# Fitting an antibody to a proline-rich surface of FabZ

Proline rings offer small nonpolar surfaces and no backbone NH, while charged and amide side chains give up their water only at a cost. A binder must handle both at this site on the target, the 3-hydroxyacyl-ACP dehydratase FabZ from Nitrospinota.

Target sequence: MSQDFLKYIPHRPPFLFVDRVIEETDDTIKTLKKIDPNEPFFAGHYPGSPIMPGVLIFESIFQAGAIMMGKRIATESRIPVLTRVNNIKLKHAVYPGDTMKIEVTLKDLVSTAAYMSGKASVNGKIAVTLEFSAMLIEKTR

Starting antibody Fv: VH: QVQLQESGPGLVKPSQTLSLTCSFSGFSISSSSFSAGWIRQPSGKGLEWLAHIVFYGYTSYNPSLKSRLTISKDTSKNQVSLKITSVTAADTAVYFCAHQNMLKGQLAYWGQGTLVTVSS VL: DIQMTQSTSSLSASVGDRVTITCRASQSIVLYLNWYQQKPGKAVKLLIYYASSLQSGVPSRFSGSGSGTDYTLTISSLQQEDFATYFCQQSFDSTYTFGQGTKLEIK

Backbone model:
Amino acid sequence: MSQDFLKYIPHRPPFLFVDRVIEETDDTIKTLKKIDPNEPFFAGHYPGSPIMPGVLIFESIFQAGAIMMGKRIATESRIPVLTRVNNIKLKHAVYPGDTMKIEVTLKDLVSTAAYMSGKASVNGKIAVTLEFSAMLIEKTR
Amino acid sequence: QVQLQESGPGLVKPSQTLSLTCSFSGFSISSSSFSAGWIRQPSGKGLEWLAHIVFYGYTSYNPSLKSRLTISKDTSKNQVSLKITSVTAADTAVYFCAHQNMLKGQLAYWGQGTLVTVSS
Amino acid sequence: DIQMTQSTSSLSASVGDRVTITCRASQSIVLYLNWYQQKPGKAVKLLIYYASSLQSGVPSRFSGSGSGTDYTLTISSLQQEDFATYFCQQSFDSTYTFGQGTKLEIK
């Protein structure tokens, strides 16, 4: 398994929601993230009743997609920017101590736009599904 | 200013239960940012993490010692406690408590440590 | 669980030397690596977190680097007060394992 996925994305602790890449094909990526009980977002979400914020589950999916796309554009000056998120379904909560498995599938790549579907699961149960797209843009200063 | 002070029995006989207390000052352990752990150091040896407790009560333990360890908190006394059952001479060490800041696993504030000797 | 290895248990250096201390993890810890300083009779002090971030109040001569399984702590110009034992610690998983320590002795 690759341990150097960090070279394909700019995300770093504490805003890194990928622990490792467990599988990659031409059009799919699978990643893992252990949800540490000591993550700072549990202090506020929700006090006394810790539940992983749904938007951070989405972020883990987006970071997995960014790794997959980053390999395709590793030699370019452009960056992927999220453009749309559609059909979000939140089916089950994610709790402290859970391990999330993320799967992202590249559905279509048209010029500079990538269309993807994403899924997060815990112990075989789907927590989140969504669709999203990203576009390559030139870096701004 | 956050300060931590360990308190323990000094001497414990083999097979007994070791009880340790960490008292906090300058910080309330009922705060939603609270997290604390226990670490020990046998004479001339390295640091060994024992247990960890977070604000909402989640606990984790060193897997090799888990069956003998209990970490708990008492918010009314602003204290965190550790119990180690069935002690042996191998449990002789300096015991530290440490407070984690808001970033996971980073032990930013430590007590001075308290020596516990297990001897018959 | 994740083992942390500091292969050098003791080293000697002179004031002004550049010193490096190494730490190896049994698996990738994705930059979740912290460094601590321990002096006799003093509270343990956090120096570096997330592999390379300097804790507030720590002198700039201390720096950290590394990725994956291999990490280093560097003291760019050793001072008298830097005589201590240095520990690495992983915070990647919830077992928070420490290395065995490296004792730095000033000649």

Binder residues are marked VH or VL, and unmarked residues belong to FabZ. Numbering runs sequentially along each chain rather than following an antibody scheme. All structures and binding effects here are computed, not measured.

## 1. VH Ser32Thr and Leu103Tyr, VL Leu31Val and Tyr96Arg

Initially, VH Ser32 rests on Ala43, VH Leu103 grazes Pro14, VL Leu31 touches Leu6 and Pro13, and VL Tyr96 hydrogen-bonds to Asp36. Should this variant take priority over the starting design?

Yes. Predicted binding rises, and it becomes the current lead. VH Thr32 keeps Ala43, VH Tyr103 reaches Pro40, and VL Val31 retains only Pro13. VL Arg96 forms a salt bridge with Asp36 and, like VH His52, gains a hydrogen bond to Asn38, although VH Lys104 loses Asn38 and Glu39. The new packing and polar pairing may both help, but no single mutation can be credited.

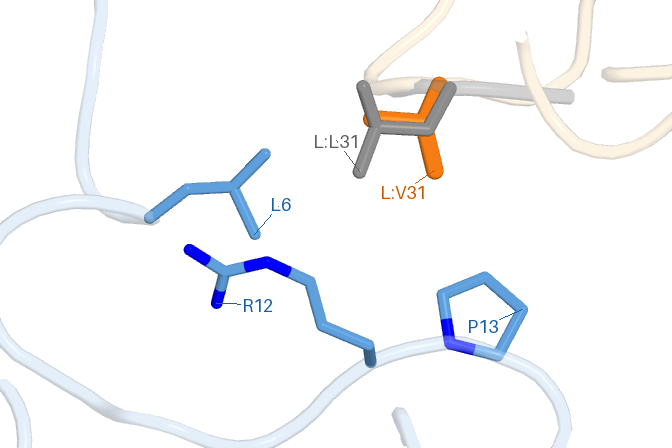
VL Leu31Val, with the old side chain gray, the new one orange, and target residues Leu6, Arg12 and Pro13 blue. Each close-up shows one of several predicted models, with close polar atoms joined by dashes; only those that persist from model to model count as bonds in the text.

## 2. VH Tyr56Phe, VL Val31Leu, Tyr32Phe and Phe92Val

VH Tyr56 hydrogen-bonds to the Pro37 backbone and lies against Pro37, Pro50 and Pro96. VL Val31 and VL Tyr32 touch Pro13, and VL Phe92 meets Asp19. Will these mutations let the binder engage FabZ more strongly?

No, far less strongly in the prediction, so the current lead stands. The variant cannot be placed reliably on FabZ. Removing the hydroxyl of VH Tyr56 could cost its hydrogen bond, though the VL mutations may also contribute.

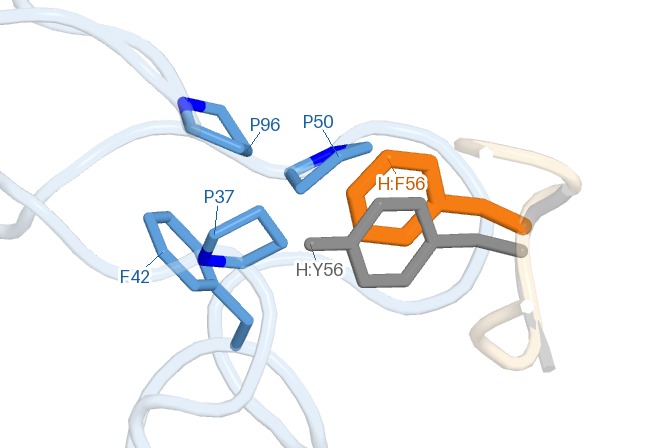
VH Tyr56Phe, overlaid on the earlier design's pose beside Pro37, Phe42, Pro50 and Pro96.

## 3. VH Thr32Val, Tyr58His and Tyr103Gln, VL Val30Ile

VH Thr32 touches Ala43, VH Tyr58 spans Pro37 and Pro96, and VH Tyr103 covers Pro40. VL Val30 sits against Phe5, Leu6 and Asp19. Do these mutations leave binding unchanged?

No, predicted binding goes down, and they are dropped. VH Val32 and VL Ile30 keep the same partners, but VH His58 loses Pro96, VH Gln103 merely brushes Asn38, and VH Val54 leaves Pro37. Thinner coverage of the prolines is a likely cause.

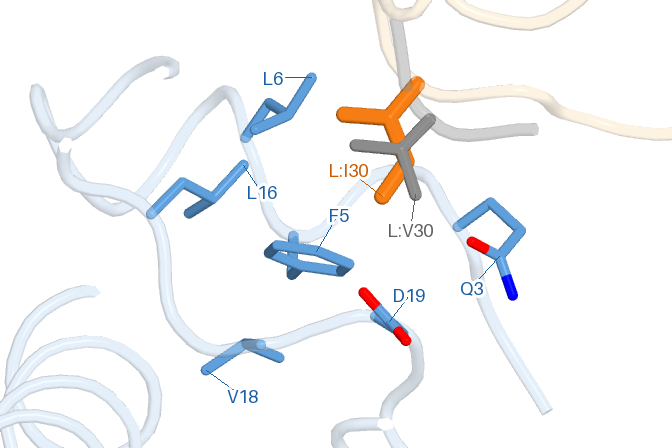
VL Val30Ile among Phe5, Leu6, Leu16 and Asp19.

## 4. VL Phe92Arg and Arg96Gly

VL Phe92 lies against Asp19, while VL Arg96 pairs with Asp36 and hydrogen-bonds to Asn38. Does replacing both impair binding?

Yes, predicted binding is severely impaired, and the current lead stays. Neither new residue holds a lasting contact, while VH Met102 loses Asn38 and VH Tyr103 loses Pro40. VL Arg92 forms no salt bridge with Asp19, so it may give up useful packing for nothing. The glycine's share of the loss, if any, cannot be separated here.

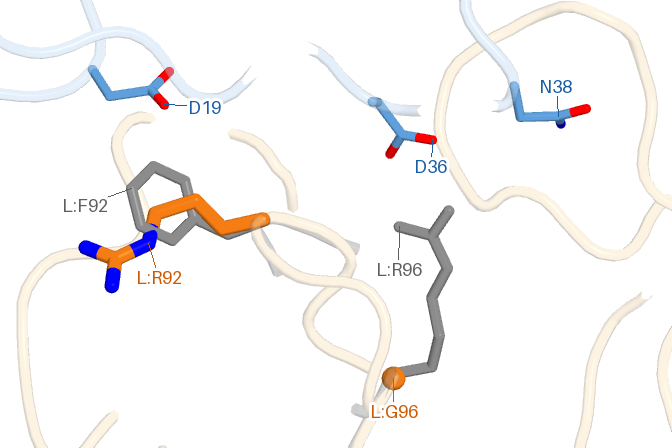
VL Phe92Arg and Arg96Gly with Asp19, Asp36 and Asn38.

## 5. VH Gln100Met and Leu107Tyr

In CDR-H3, VH Gln100 hydrogen-bonds to Asn38, and VH Leu107 has no stable partner on FabZ. Should this variant be prioritized?

Yes. Computed binding improves, and both mutations carry forward. VH Met100 now presses against Asn38, while VH Tyr107 stays off the target. VH Thr32 gains a hydrogen bond to the Ala43 backbone, VH Phe55 reaches Pro47 and VH Met102 reaches Phe42, though VH Tyr103 leaves Pro40. Methionine may be cheaper to bury than an amide, or either mutation may help the loops settle.

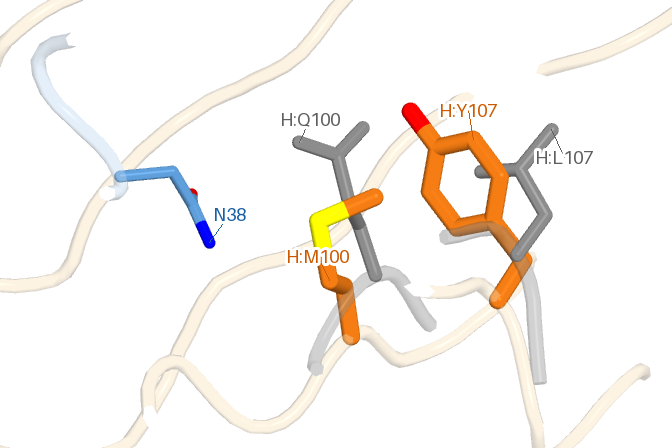
VH Gln100Met and Leu107Tyr, shown with Asn38.

## 6. VH Met102Ile and Gln106Ala, VL Ser53Asn

VH Met102 touches Asn38 and Phe42, whereas VH Gln106 and VL Ser53 make no persistent contact. Will this variant engage FabZ more strongly?

Yes, stronger binding is predicted, making it the current lead. VH Ile102 settles on Pro40, and VH Tyr103 returns there, giving up Ala43. VH Val54 loses Pro37, and VH Ala106 and VL Asn53 remain unengaged. Nonpolar cover for Pro40 may explain the gain, although indirect effects are possible.

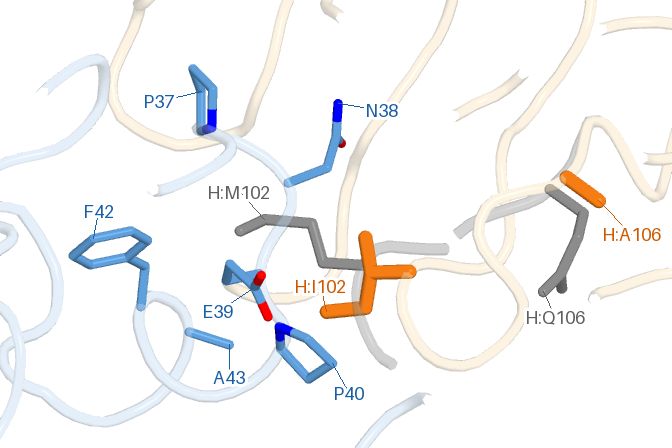
VH Met102Ile and Gln106Ala with Asn38, Pro40, Phe42 and Ala43.

## 7. VH Tyr103Trp, VL Arg96Gly

VH Tyr103 rests on Pro40, and VL Arg96 forms a salt bridge with Asp36. Does this pair of mutations leave binding unchanged?

Yes, predicted binding is about the same, and the current lead is kept. VH Trp103 still covers Pro40, while VL Gly96 loses the salt bridge. Either that bridge contributes little here, or the larger ring compensates. This also casts suspicion on VL Phe92Arg in variant 4, although the background differs.

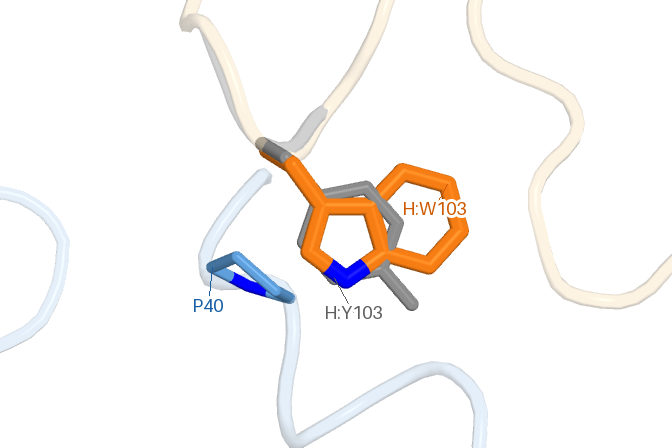
VH Tyr103Trp beside Pro40.

## 8. VH Thr32Ser and Tyr103Asn, VL Tyr32Arg and Ser91His

VH Thr32 contacts Ala43 and Pro47, and VH Tyr103 covers Pro40. VL Tyr32 touches Pro13 and hydrogen-bonds to Lys33, while VL Ser91 skims Asp36. Do these mutations impair binding?

Yes, modelled binding drops sharply, and none is kept. VH Ser32 retains the Ala43 hydrogen bond but loses Pro47, VH Asn103 scarcely reaches Pro40, and VL His91 only skims Asp36. VL Arg32 pairs with Asp19 but sits near the positive Lys33. Lost proline packing and repulsion probably outweigh the new salt bridge.

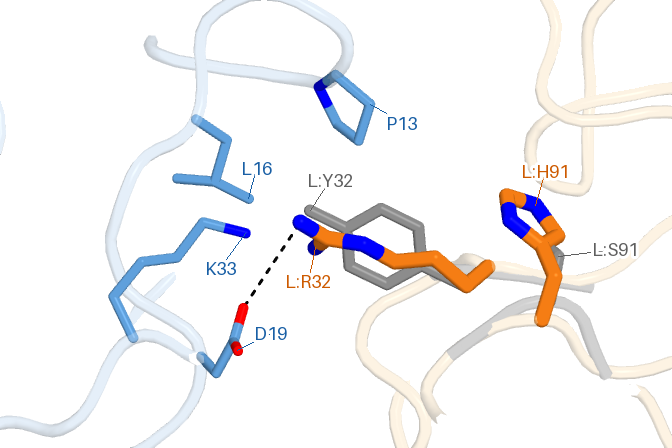
VL Tyr32Arg and Ser91His with Pro13, Leu16, Asp19 and Lys33.

## 9. VH Phe55Asn and Tyr56Lys, VL Asp93Lys

VH Phe55 covers Pro47, VH Tyr56 nestles among Pro37, Phe42, Pro50 and Pro96, and VL Asp93 grazes Lys34. Does this variant deserve priority?

No. Predicted binding falls steeply, and it is set aside. No dependable complex emerges, so its contacts are unknown. Exchanging two CDR-H2 rings for an amide and a charge probably suits this nonpolar patch poorly.

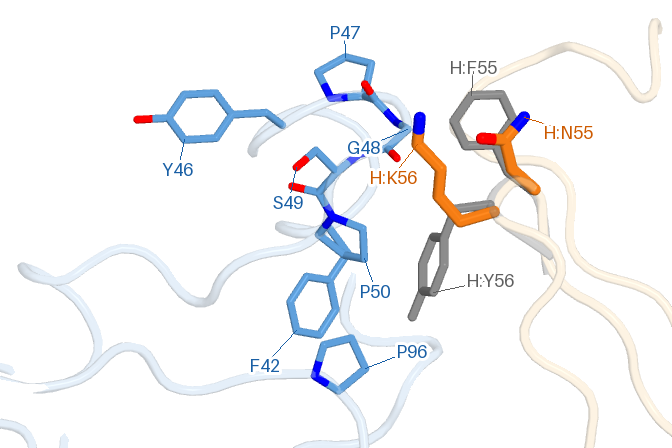
VH Tyr56Lys and Phe55Asn, overlaid on the earlier design's pose near Phe42, Pro47, Pro50 and Pro96.

## 10. VH Tyr56Leu, VL Val30Trp, Tyr32Arg and Phe92His

VH Tyr56 hydrogen-bonds to Pro37 within the proline cluster. VL Val30 meets Phe5, Leu6 and Asp19, VL Tyr32 meets Pro13 and Lys33, and VL Phe92 meets Asp19. Will these mutations strengthen binding?

No, much weaker binding is expected, and the current lead remains. The binding geometry is too uncertain to interpret. Leucine lacks tyrosine's ring and hydroxyl, and tryptophan may crowd its site, but any of the four mutations could contribute.

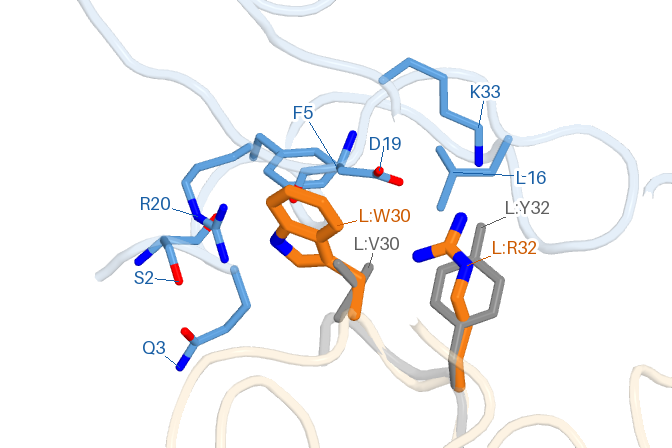
VL Val30Trp and Tyr32Arg, overlaid on the earlier design's pose near Phe5, Leu16, Asp19 and Lys33.

## 11. VH Ser33Gln, Ser35Asp and Tyr58Arg, VL Val31Leu

VH Ser33 has no regular partner, VH Ser35 hydrogen-bonds to Asn38, VH Tyr58 spans Pro37 and Pro96, and VL Val31 touches Pro13. Is binding unchanged in this variant?

No, computed binding is far lower, so it is discarded. Without a trustworthy bound structure, the cause is uncertain. Burying new charges beside Asn38 and the prolines could be costly.

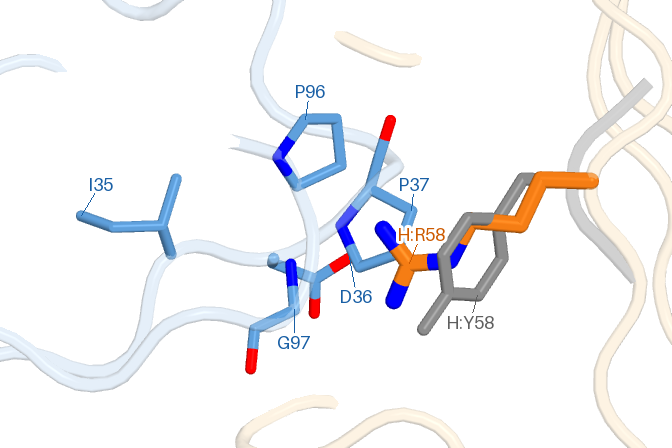
VH Tyr58Arg, overlaid on the earlier design's pose near Asp36, Pro37 and Pro96.

## 12. VL Ser28Tyr and Val30Phe

In CDR-L1, VL Ser28 brushes Ser2 and Gln3, and VL Val30 fits against Phe5, Leu6 and Asp19. Does enlarging both impair binding?

Yes, the predicted loss is large, and neither mutation is retained. VL Tyr28 hydrogen-bonds to the Asp19 backbone and touches Arg20, while VL Phe30 adds Leu16. Across the interface, however, VH Thr32 loses its Ala43 hydrogen bond, and both it and VH Phe55 leave Pro47. Extra bulk under VL may tilt VH away from its contacts.

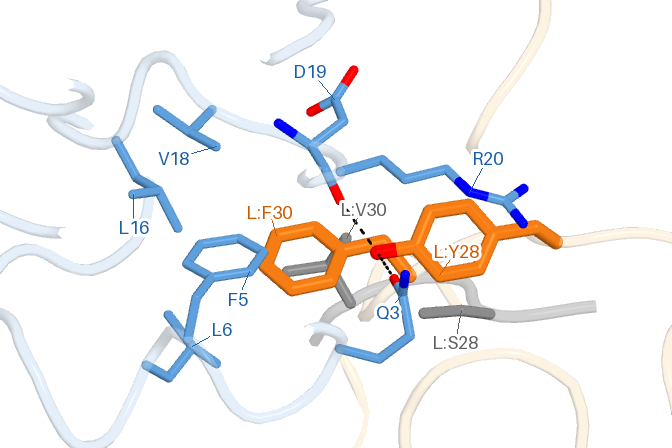
VL Val30Phe and Ser28Tyr with Phe5, Leu6, Leu16, Asp19 and Arg20.

## 13. VH Tyr56Phe and Tyr58Phe, VL Tyr50Phe

VH Tyr56 hydrogen-bonds to the Pro37 backbone and shares Pro37 and Pro96 with VH Tyr58. VL Tyr50 lies on Pro13. Should a variant lacking these three hydroxyls be prioritized?

No. Predicted binding falls greatly, with no reliable placement, and the current lead holds. Since every ring survives, at least one hydroxyl appears important. That of VH Tyr56 is the likeliest, given its hydrogen bond, though it is not tested alone.

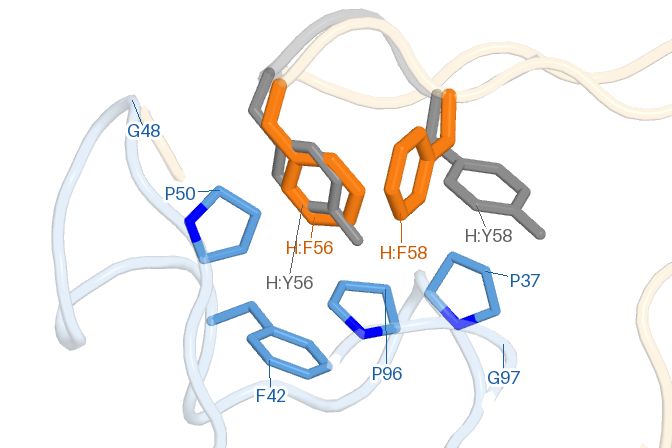
VH Tyr56Phe and Tyr58Phe, overlaid on the earlier design's pose near Pro37, Phe42, Pro50 and Pro96.

## 14. VH Phe55Lys, VL Phe92Leu

VH Phe55 leans on Pro47, and VL Phe92 on Asp19. Will their replacements engage FabZ more strongly?

No, less strongly by prediction, so both are dropped. VH Lys55 finds no stable partner, while VL Leu92 keeps Asp19 and VH Val54 regains Pro37. Losing the ring on Pro47 is a plausible cause, though the smaller leucine may also matter.

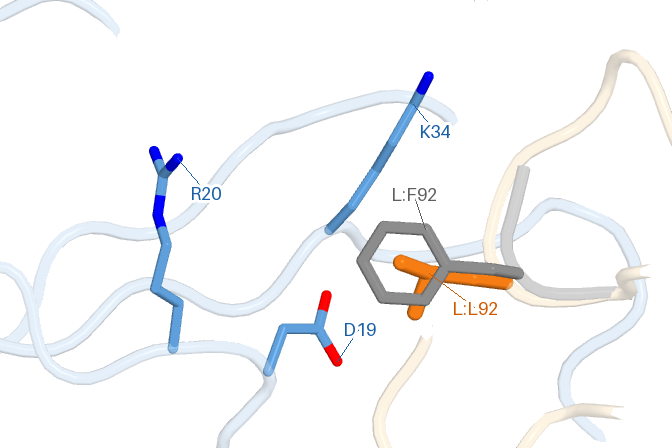
VL Phe92Leu with Asp19, Arg20 and Lys34.

## 15. VH Phe55His and Met100Phe

VH Phe55 contacts Pro47, and VH Met100 contacts Asn38. Do these mutations leave binding unchanged?

Yes, modelled binding is roughly level, and the current lead stays. VH His55 only skims Phe42, Ala43 and Gly48, VH Phe100 keeps Asn38, and VH Val54 regains Pro37. Either the Pro47 contact is dispensable, or packing elsewhere offsets its loss.

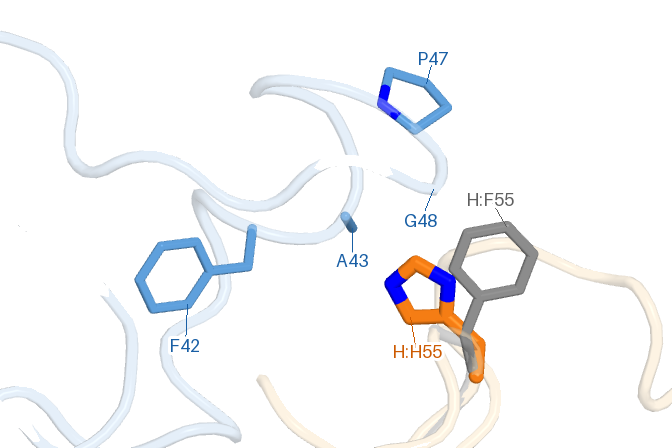
VH Phe55His with Phe42, Ala43, Pro47 and Gly48.

## The resulting design and its lessons

The best design overall is variant 6, with a confidently modelled interface and far better predicted binding than the start. It carries VH Ser32Thr, Gln100Met, Met102Ile, Leu103Tyr, Gln106Ala and Leu107Tyr, plus VL Leu31Val, Ser53Asn and Tyr96Arg.

Final sequence: VH: QVQLQESGPGLVKPSQTLSLTCSFSGFSISSTSFSAGWIRQPSGKGLEWLAHIVFYGYTSYNPSLKSRLTISKDTSKNQVSLKITSVTAADTAVYFCAHMNIYKGAYAYWGQGTLVTVSS VL: DIQMTQSTSSLSASVGDRVTITCRASQSIVVYLNWYQQKPGKAVKLLIYYASNLQSGVPSRFSGSGSGTDYTLTISSLQQEDFATYFCQQSFDSTRTFGQGTKLEIK

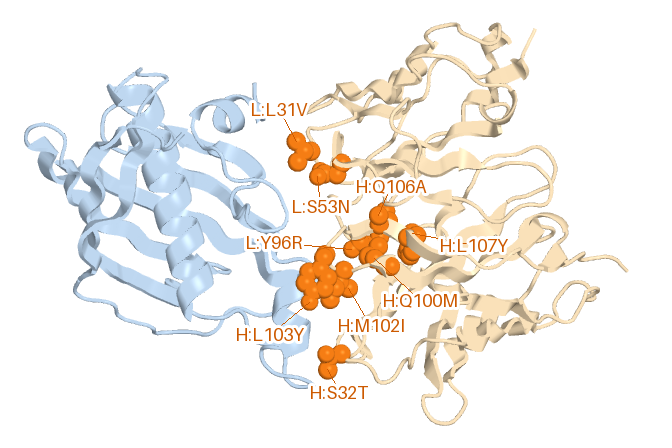
The final complex, with FabZ pale blue, the binder pale orange, and side chains that differ from the start as orange spheres.

The predictions favor covering FabZ's prolines with aromatic or aliphatic side chains: VH Tyr56 and VH Tyr58 on Pro37 and Pro96, VH Ile102 and a ring at VH 103 on Pro40, and VL Val31, VL Tyr32 and VL Tyr50 on Pro13. VH Tyr56 looks especially worth keeping, since every variant replacing it fares far worse, although always alongside other mutations.

They also favor hydrogen bonds from VH Thr32 to the Ala43 backbone and from VH Ser35 and VH His52 to Asn38, with a nonpolar residue at VH 100, a compact one at VL 30 and phenylalanine at VL 92. VL Arg96 and VH Phe55 appear more negotiable. The predictions argue against charges or amides in place of proline-facing rings, stripping the interface tyrosines of their hydroxyls, and CDR-L1 bulk that gains local contacts at the expense of VH.